Swapping residues in a minibinder against TsaE

The target is the tRNA threonylcarbamoyladenosine biosynthesis protein TsaE from the Bacteroidota/Chlorobiota group.

Target sequence: MSGKVLNILNNKLVTNSEDETTQLGAEFSQIFLKAGNVVALYGDLGSGKTRFVKGICKGLGFLENVTSPSFTIVNEYATKSVKIFHFDFYRVSSASEIVDIGFDDYIYDEGICVIEWADRVRDLLPPGRYDIYFRLGDSDTCREIEITKINCDSI

Starting binder sequence: SAYLKQILEEKGISKEDQKIMLDKHEYLAYLVEMLMDEVKYGKGEEGKELIKRYQEEIKKTAKELDELAKEFGLEEEFNFKEMMDRFLGFLLNQ

Predicted structure:
Amino acid sequence: MSGKVLNILNNKLVTNSEDETTQLGAEFSQIFLKAGNVVALYGDLGSGKTRFVKGICKGLGFLENVTSPSFTIVNEYATKSVKIFHFDFYRVSSASEIVDIGFDDYIYDEGICVIEWADRVRDLLPPGRYDIYFRLGDSDTCREIEITKINCDSI
Amino acid sequence: SAYLKQILEEKGISKEDQKIMLDKHEYLAYLVEMLMDEVKYGKGEEGKELIKRYQEEIKKTAKELDELAKEFGLEEEFNFKEMMDRFLGFLLNQ
């Protein structure tokens, strides 16, 4: 990459409100997400991760309240056709907590896993997934969001 | 997508017709992925031409999906042209 960045284009997705971040999440889920998919979210507090998750759920047909499961670590949301497993690992202090909730069982289920603070479990993430990075933009309401599909070699 | 598949099943669309629409939707998702890659990594006149080509094919494919949605009675649930306009607006209006 170093020798090929001659015309740096701003290729990040840009939102300028919480509603836009929610809308982007809804569109992302409707364009890309299928049963069994895993979405790993990275970014600081206030960077838009939970708003994006609300969007993902809305795009999959789940219209009830979505909040980060900071104490429970995982929330399960059900639509008519797919379950959504929403994780928040912000408060996780040890690998035993991850094992105790049966994280592997969720990852290999046919539901959709959406994982906030995924850097705490990076070594346990499946090779096929979406990695989404959230950063603050140039203003208080601006967010920069980068979506990367990480593929298993054969798929 | 999972949501498109859910709606197709709820509307009682045949498995053959579901496959047609789901395959075309998968092609749309592929094109968006290719466009995002080219926006990030592309360069020179070749990169600019590929971006233009992917945008044109996305527009065509979204229109074809909207025609299928109308045929199957899904226009209340889906507007693929508007979805792509909004998503690409987030990507390209920087």
């Amino acid at each position: 990459m170093s020798g090929k960045v001659l015309n740096i284009l701003n290729n990040k997705l840009v939102t300028n409100s919480e509603d836009e971040t929610t809308q982007l999440g809804a569109e992302f889920s409707q364009i890309f997400l299928k049963a069994g998919n895993v979405v790993a979210l990275y970014g600081d507090l206030g960077s838009g991760k939970t708003r994006f998750v609300k969007g993902i759920c809305k795009g999959l047909g789940f219209l009830e309240n979505v909040t980060s499961p900071s104490f429970t670590i995982v929330n399960e949301y059900a639509t008519k056709s797919v379950k959504i497993f929403h994780f928040d690992f912000y408060r996780v202090s040890s690998a035993s907590e991850i094992v105790d909730i049966g994280f592997d069982d969720y990852i290999y289920d046919e539901g959709i896993c959406v994982i906030e603070w995924a850097d705490r479990v990076r070594d346990l993430l499946p090779p096929g997934r979406y990695d989404i990075y959230f950063r603050l933009g140039d203003s208080d309401t601006c967010r920069e969001i980068e979506i990367t599909k990480i593929n298993c070699d054969s798929i | 997508s999972a949501y498109l598949k859910q709606i197709l099943e709820e509307k009682g669309i045949s498995k053959e017709d579901q496959k047609i629409m789901l395959d075309k939707h998968e092609y749309l998702a592929y094109l968006v992925e290719m466009l995002m890659d080219e926006v990030k990594y592309g360069k020179g006149e070749e990169g600019k031409e590929l971006i233009k080509r992917y945008q044109e094919e996305i527009k065509k494919t979204a229109k074809e999906l909207d025609e299928l949605a109308k045929e199957f009675g899904l226009e209340e649930e889906f507007n693929f042209k508007e979805m792509m306009d909004r998503f690409l607006g987030f990507l390209l209006n920087q």

Every structure here is computed, and effects on binding are inferred from those models rather than measured.

Problem: The starting binder is the current lead. Its Y3, in helix 1, rests against target Q30, L60 and G61, while its L91, in helix 4, meets target L13. What do Y3->E and L91->F do together?

Solution: Predicted affinity decreases sharply. The binder adopts a different pose, where neither new residue keeps a steady hold on the target. Trading a ring for a charge may spoil the helix 1 contact, but either swap could be responsible.

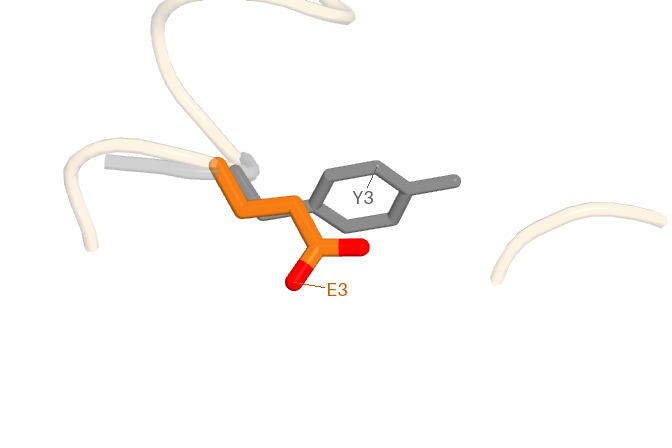
Y3->E with the old binder laid onto the new pose and no target residue near enough to draw; close-ups show old side chains in gray, new ones in orange and target residues in blue. Dashes in these pictures mark polar contacts in a single prediction; the text counts only contacts that most of the models share.

Problem: What if binder Y3, beside target Q30, L60 and G61, stays aromatic through Y3->F, again with L91->F next to target L13?

Solution: This variant ranks far worse and has no reliable docking. Y3->F removes only a hydroxyl, so suspicion falls on the bulky F91 shared by both variants, though it is not tested alone.

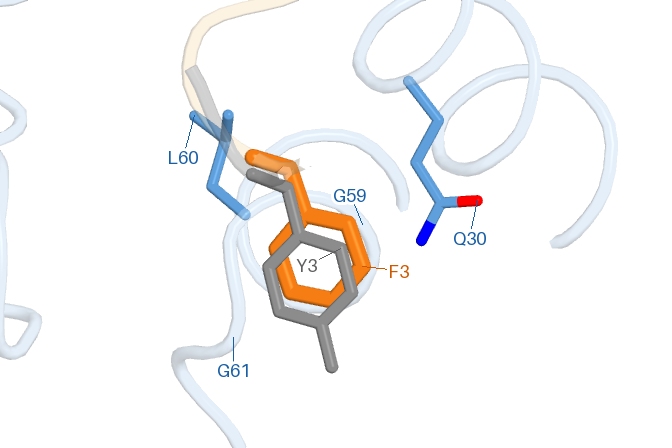
Y3->F overlaid on the lead's pose, with target Q30, G59, L60 and G61.

Problem: Binder A2 touches target K34 and forms a backbone hydrogen bond with L33. Binder F90 lies against target L13, T15, E20 and L24, its backbone bonded to V14. How do A2->R and F90->P fare?

Solution: The pair is expected to reduce affinity greatly, and the binder's placement becomes uncertain. Proline lacks both the aromatic ring and a backbone NH, while arginine brings positive charge near target K34. Either could hurt.

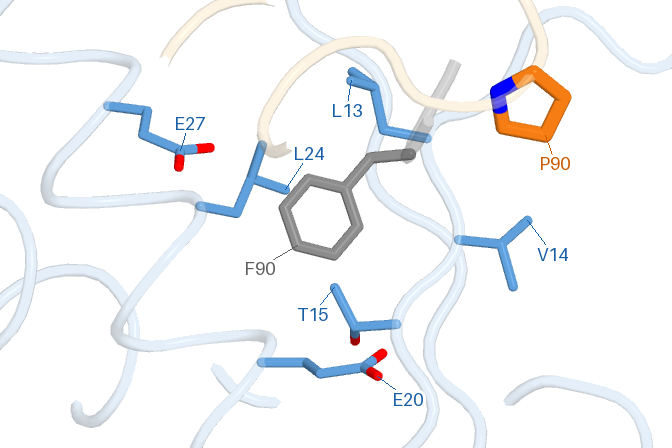
F90->P overlaid on the lead's pose, with target L13, V14, T15, E20, L24 and E27.

Problem: In helix 2, binder K40 touches target N11 and forms a salt bridge with E146. What does K40->R change?

Solution: The swap is predicted to be harmless, ranking about level with the current lead, and is not kept. R40 still touches target N11 but lacks the bridge. Binder Q6 gains contact with target K80, and binder M36 with target F32, perhaps offsetting that loss.

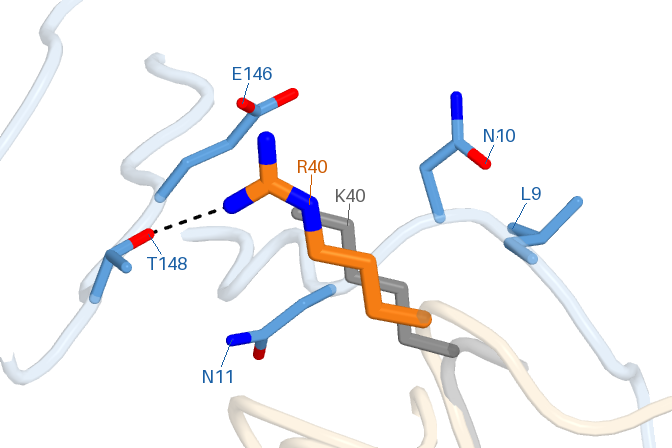
K40->R with target L9, N10, N11, E146 and T148.

Problem: Binder V32, in helix 2, sits against target F32, while binder E82, in helix 4, has no lasting target contact. What follows from V32->T and E82->K?

Solution: Predicted affinity increases, and this variant becomes the current lead. Threonine, shaped much like valine, keeps the contact with target F32, and K82 remains off the interface. Elsewhere, binder Q6 and E10 reach target K80, and binder M36 meets target F32. A subtle repositioning may explain the gain, but neither swap can take the credit alone.

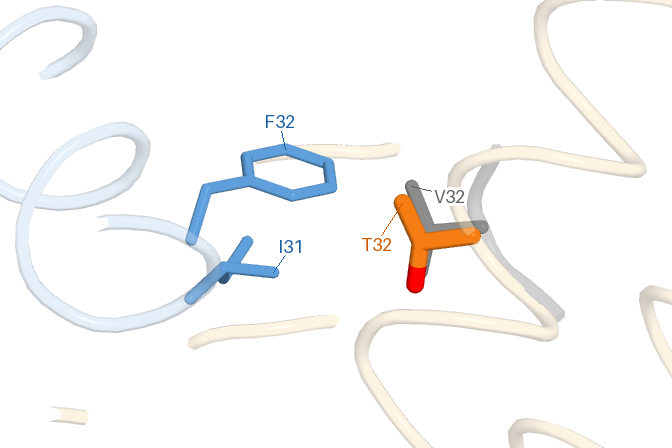
V32->T with target I31 and F32.

Problem: Binder Y3 still leans on target Q30, L60 and G61, and binder L91 on target L13. How does the lead respond to Y3->W and L91->I?

Solution: The variant scores far below it, with no trustworthy pose. Both swaps preserve chemical class but alter shape, suggesting that at least one site needs a close fit.

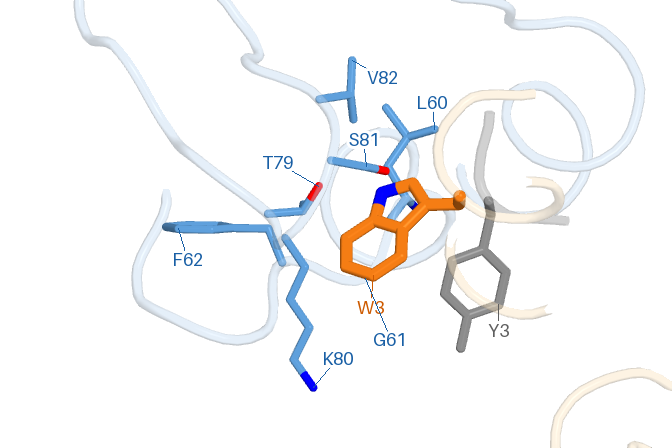
Y3->W overlaid on the lead's pose, with target L60, G61, F62, T79, K80, S81 and V82.

Problem: Binder E26, in helix 2, forms a salt bridge with target K34. What is the effect of E26->W?

Solution: This single swap is predicted to be very harmful, leaving the complex poorly defined. Tryptophan cannot balance the lysine's charge, so the lost bridge is a likely cause, with added bulk possibly contributing.

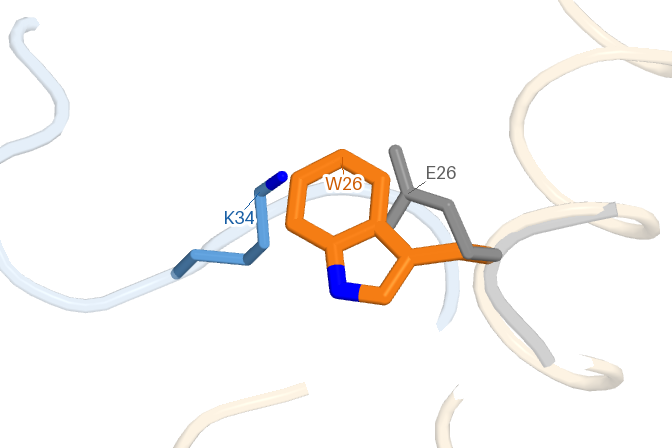
E26->W overlaid on the lead's pose, with target K34.

Problem: Binder E33 pairs with target K149. Binder F87, in helix 4, nestles against target L13, L24 and I31 and has a backbone hydrogen bond involving target E27. What about E33->V with F87->M?

Solution: Predicted affinity drops steeply, and no dependable arrangement emerges. Valine cannot form the salt bridge, and flexible methionine may fit the hydrophobic patch less well than a flat ring. Their separate costs are unknown.

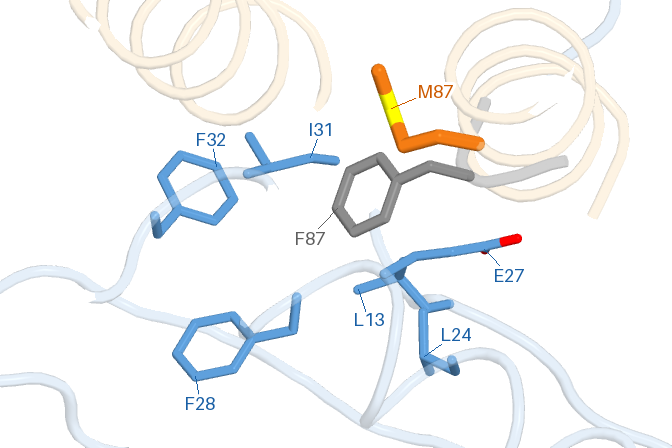
F87->M overlaid on the lead's pose, with target L13, L24, E27, F28, I31 and F32.

Problem: Binder I51, in helix 3, has no regular target partner. Binder R86, in helix 4, touches target Q23 and forms a salt bridge with E27. Where do I51->F and R86->L rank?

Solution: They rank far worse, and the docking is unreliable. Leucine takes charge away from a polar patch, while the larger F51 might disturb the binder's own fold.

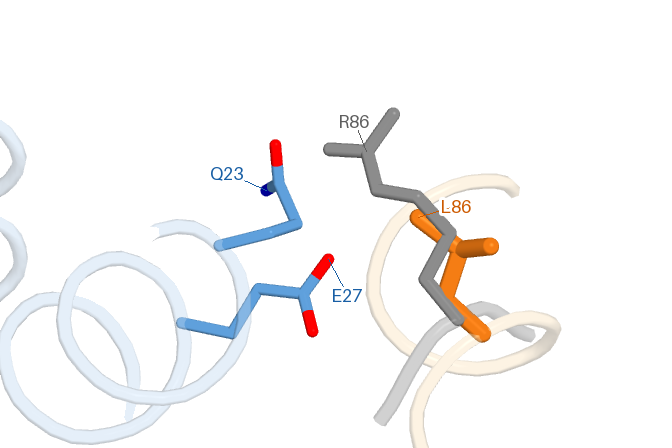
R86->L overlaid on the lead's pose, with target Q23 and E27.

Problem: Binder S1 touches target Q30 and hydrogen-bonds to its backbone, while binder E26 pairs with target K34. What happens with S1->G and E26->I?

Solution: Affinity is expected to fall greatly, with no convincing pose. As with tryptophan, position 26 loses its negative charge, which points again to the bridge. Losing the serine side chain may add to the cost.

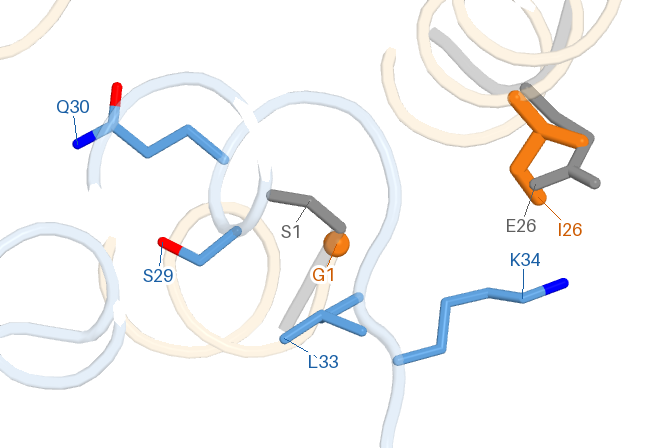
S1->G and E26->I overlaid on the lead's pose, with target S29, Q30, L33 and K34.

Problem: Binder S1 bonds to target Q30, and binder F90 now covers target L13, T15, E20, Q23 and L24 while bonding to the V14 backbone. How do S1->N and F90->L compare?

Solution: The variant scores below the current lead. N1 hydrogen-bonds to the backbone of target S29 as well as Q30, but L90 only grazes target K12, L13, V14 and L24. Binder F87 also loses its hydrogen bond with target E27. Leucine's poorer coverage seems the likelier cause, although the swaps are not separated.

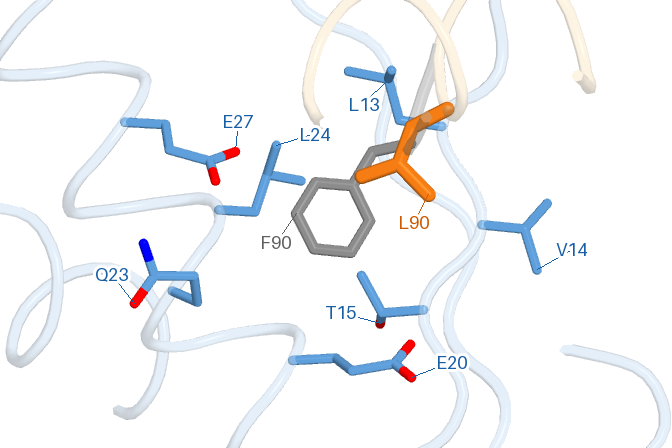
F90->L with target L13, V14, T15, E20, Q23, L24 and E27.

Problem: Binder K40 still touches target N11 and pairs with E146. What does K40->R do in a lead carrying T32 and K82?

Solution: Here it is expected to enhance affinity, and the variant becomes the current lead. R40 keeps both the N11 contact and the E146 bridge, though binder E33 packs less against target K149. Arginine's broad charged tip may suit E146 when the geometry allows. The same swap was neutral earlier, without the bridge, so its benefit appears to depend on context.

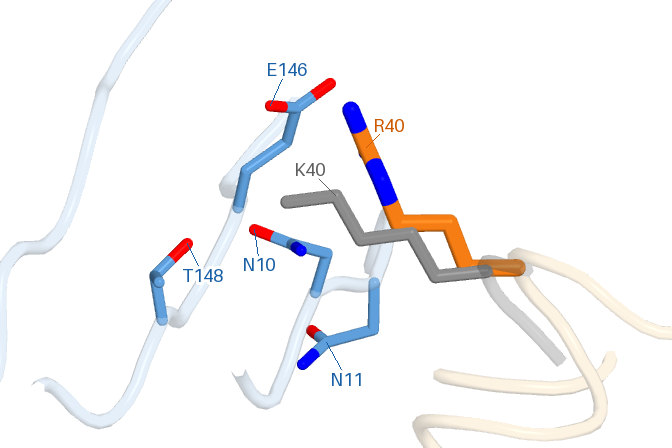
K40->R with target N10, N11, E146 and T148.

Problem: Neither binder D17, in helix 2, nor T61, in helix 3, consistently touches the target. What comes of D17->R and T61->V?

Solution: The pair ranks worse. Both new residues stay off the interface, and binder E33 regains its packing on target K149. However, target K80 loses its contact with binder Q6 and its salt bridge with binder E10. An indirect shift of helix 1 could account for the decline.

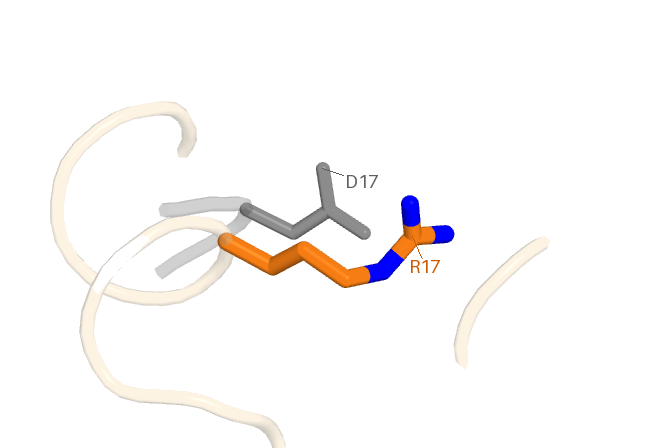
D17->R, with no target residue near enough to draw.

Problem: Binder D37, in helix 2, and D85, in helix 4, also lack steady target contacts. What do D37->S and D85->S do?

Solution: Predicted affinity is essentially unchanged, and the current lead stays. S37 just brushes target L9, and S85 finds no partner, so these acidic side chains seem to contribute little.

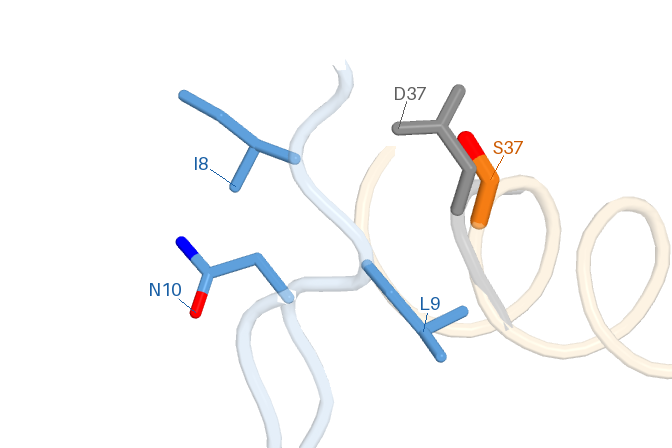
D37->S with target I8, L9 and N10.

Problem: Binder E77 sits in a loop, without a stable target contact. How does E77->Y fare?

Solution: It scores far below the current lead and cannot be docked with confidence. The contacts do not explain this, though an effect on the binder's own structure is possible.

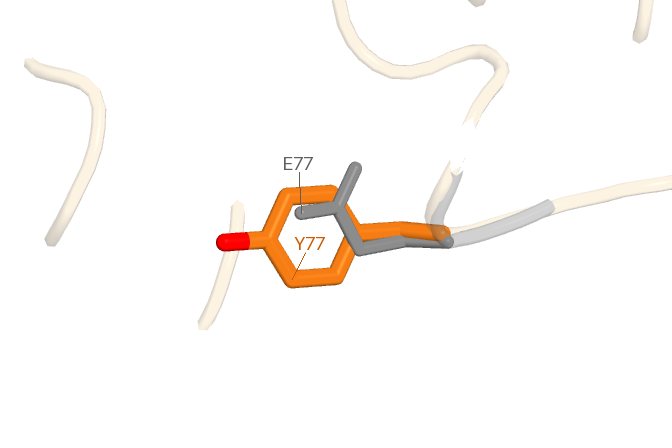
E77->Y overlaid on the lead's pose, with no target residue near enough to draw.

Problem: Binder A2 sits against target L33 and K34, and binder F87 against target L13, L24 and I31. What is the result of A2->I and F87->Y?

Solution: The combination is predicted to be very harmful, and the pose becomes doubtful. Isoleucine may crowd a close backbone contact, or tyrosine may push its hydroxyl into a hydrophobic patch.

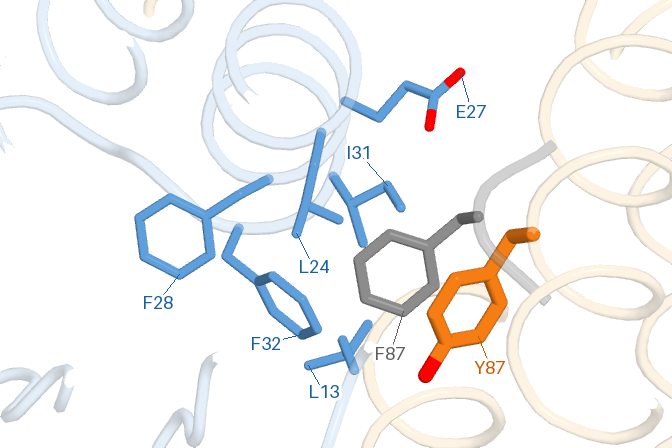
F87->Y overlaid on the lead's pose, with target L13, L24, E27, F28, I31 and F32.

Problem: Binder A2 bonds to the backbone of target L33, and binder T32 rests on target F32. What about A2->S with T32->Q?

Solution: This variant ranks far worse, without a settled pose. Valine and threonine both fit at position 32, so longer glutamine may be the wrong shape. Serine could also be at fault, since every variant replacing A2 has fared badly, always alongside another swap.

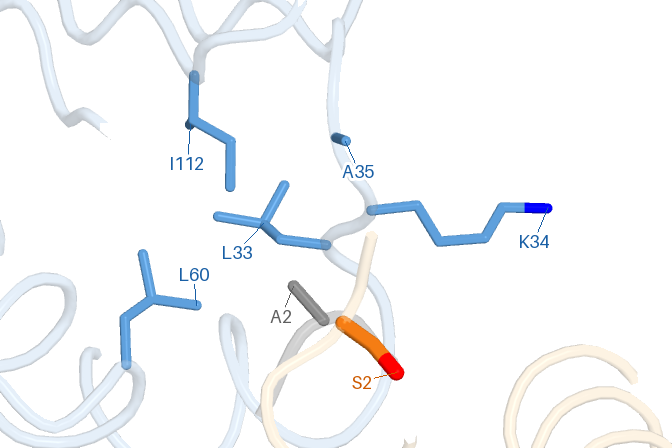
A2->S overlaid on the lead's pose, with target L33, K34, A35, L60 and I112.

Problem: Binder L91 lies against target L13. What does L91->Q do alone?

Solution: Predicted affinity decreases greatly, and no credible complex forms in the models. Polar glutamine is probably a poor partner for target L13. Variants with phenylalanine or isoleucine here also fared badly, albeit with Y3 changed, so leucine's shape may matter along with its hydrophobicity.

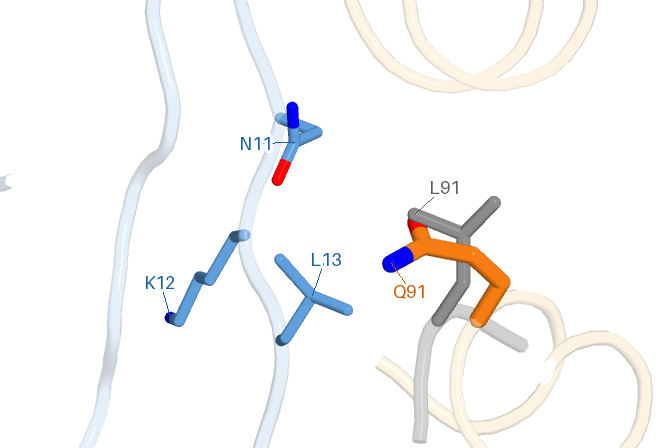
L91->Q overlaid on the lead's pose, with target N11, K12 and L13.

The best design overall carries V32->T, E82->K and K40->R. It ranks far better than the start, and its interface is predicted with confidence.

Final binder sequence: SAYLKQILEEKGISKEDQKIMLDKHEYLAYLTEMLMDEVRYGKGEEGKELIKRYQEEIKKTAKELDELAKEFGLEEEFNFKKMMDRFLGFLLNQ

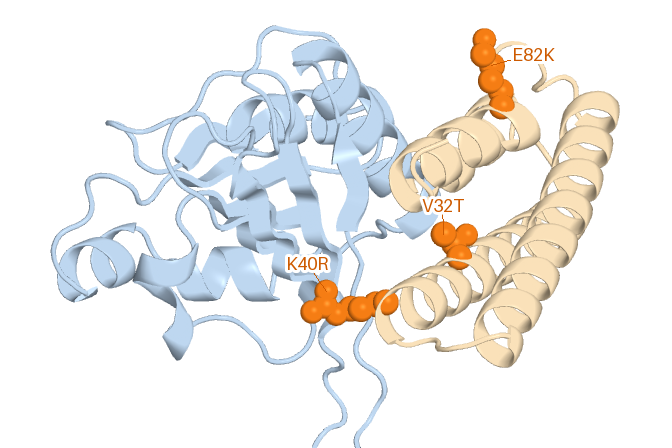
The whole final complex, with the target pale blue, the binder pale orange and side chains that differ from the start as orange spheres.

The predictions favor a hydrophobic face on binder helix 4, with phenylalanines at 87 and 90 and leucine at 91 covering the target surface around L13, L24 and I31. Binder M83, M84 and A29 also meet target I31, while compact T32 and neighboring M36 lie against target F32. At the binder's N-terminus, the models favor a small A2 bonded to the backbone of target L33, and Y3 beside target L60, though both are tested only in paired swaps.

Around this core, they favor complementary charges: binder E26 with target K34, E33 with K149, E10 with K80, and R40 with E146, the last helping only once T32 and K82 are present. Binder R86 stays beside target Q23 and E27.

The predictions argue against neutralizing E26, making position 91 polar or reshaping the aromatic contacts. They also caution against treating positions off the interface as free to change: binder D37 and D85 tolerate serine, but E77->Y alone brings a large predicted loss.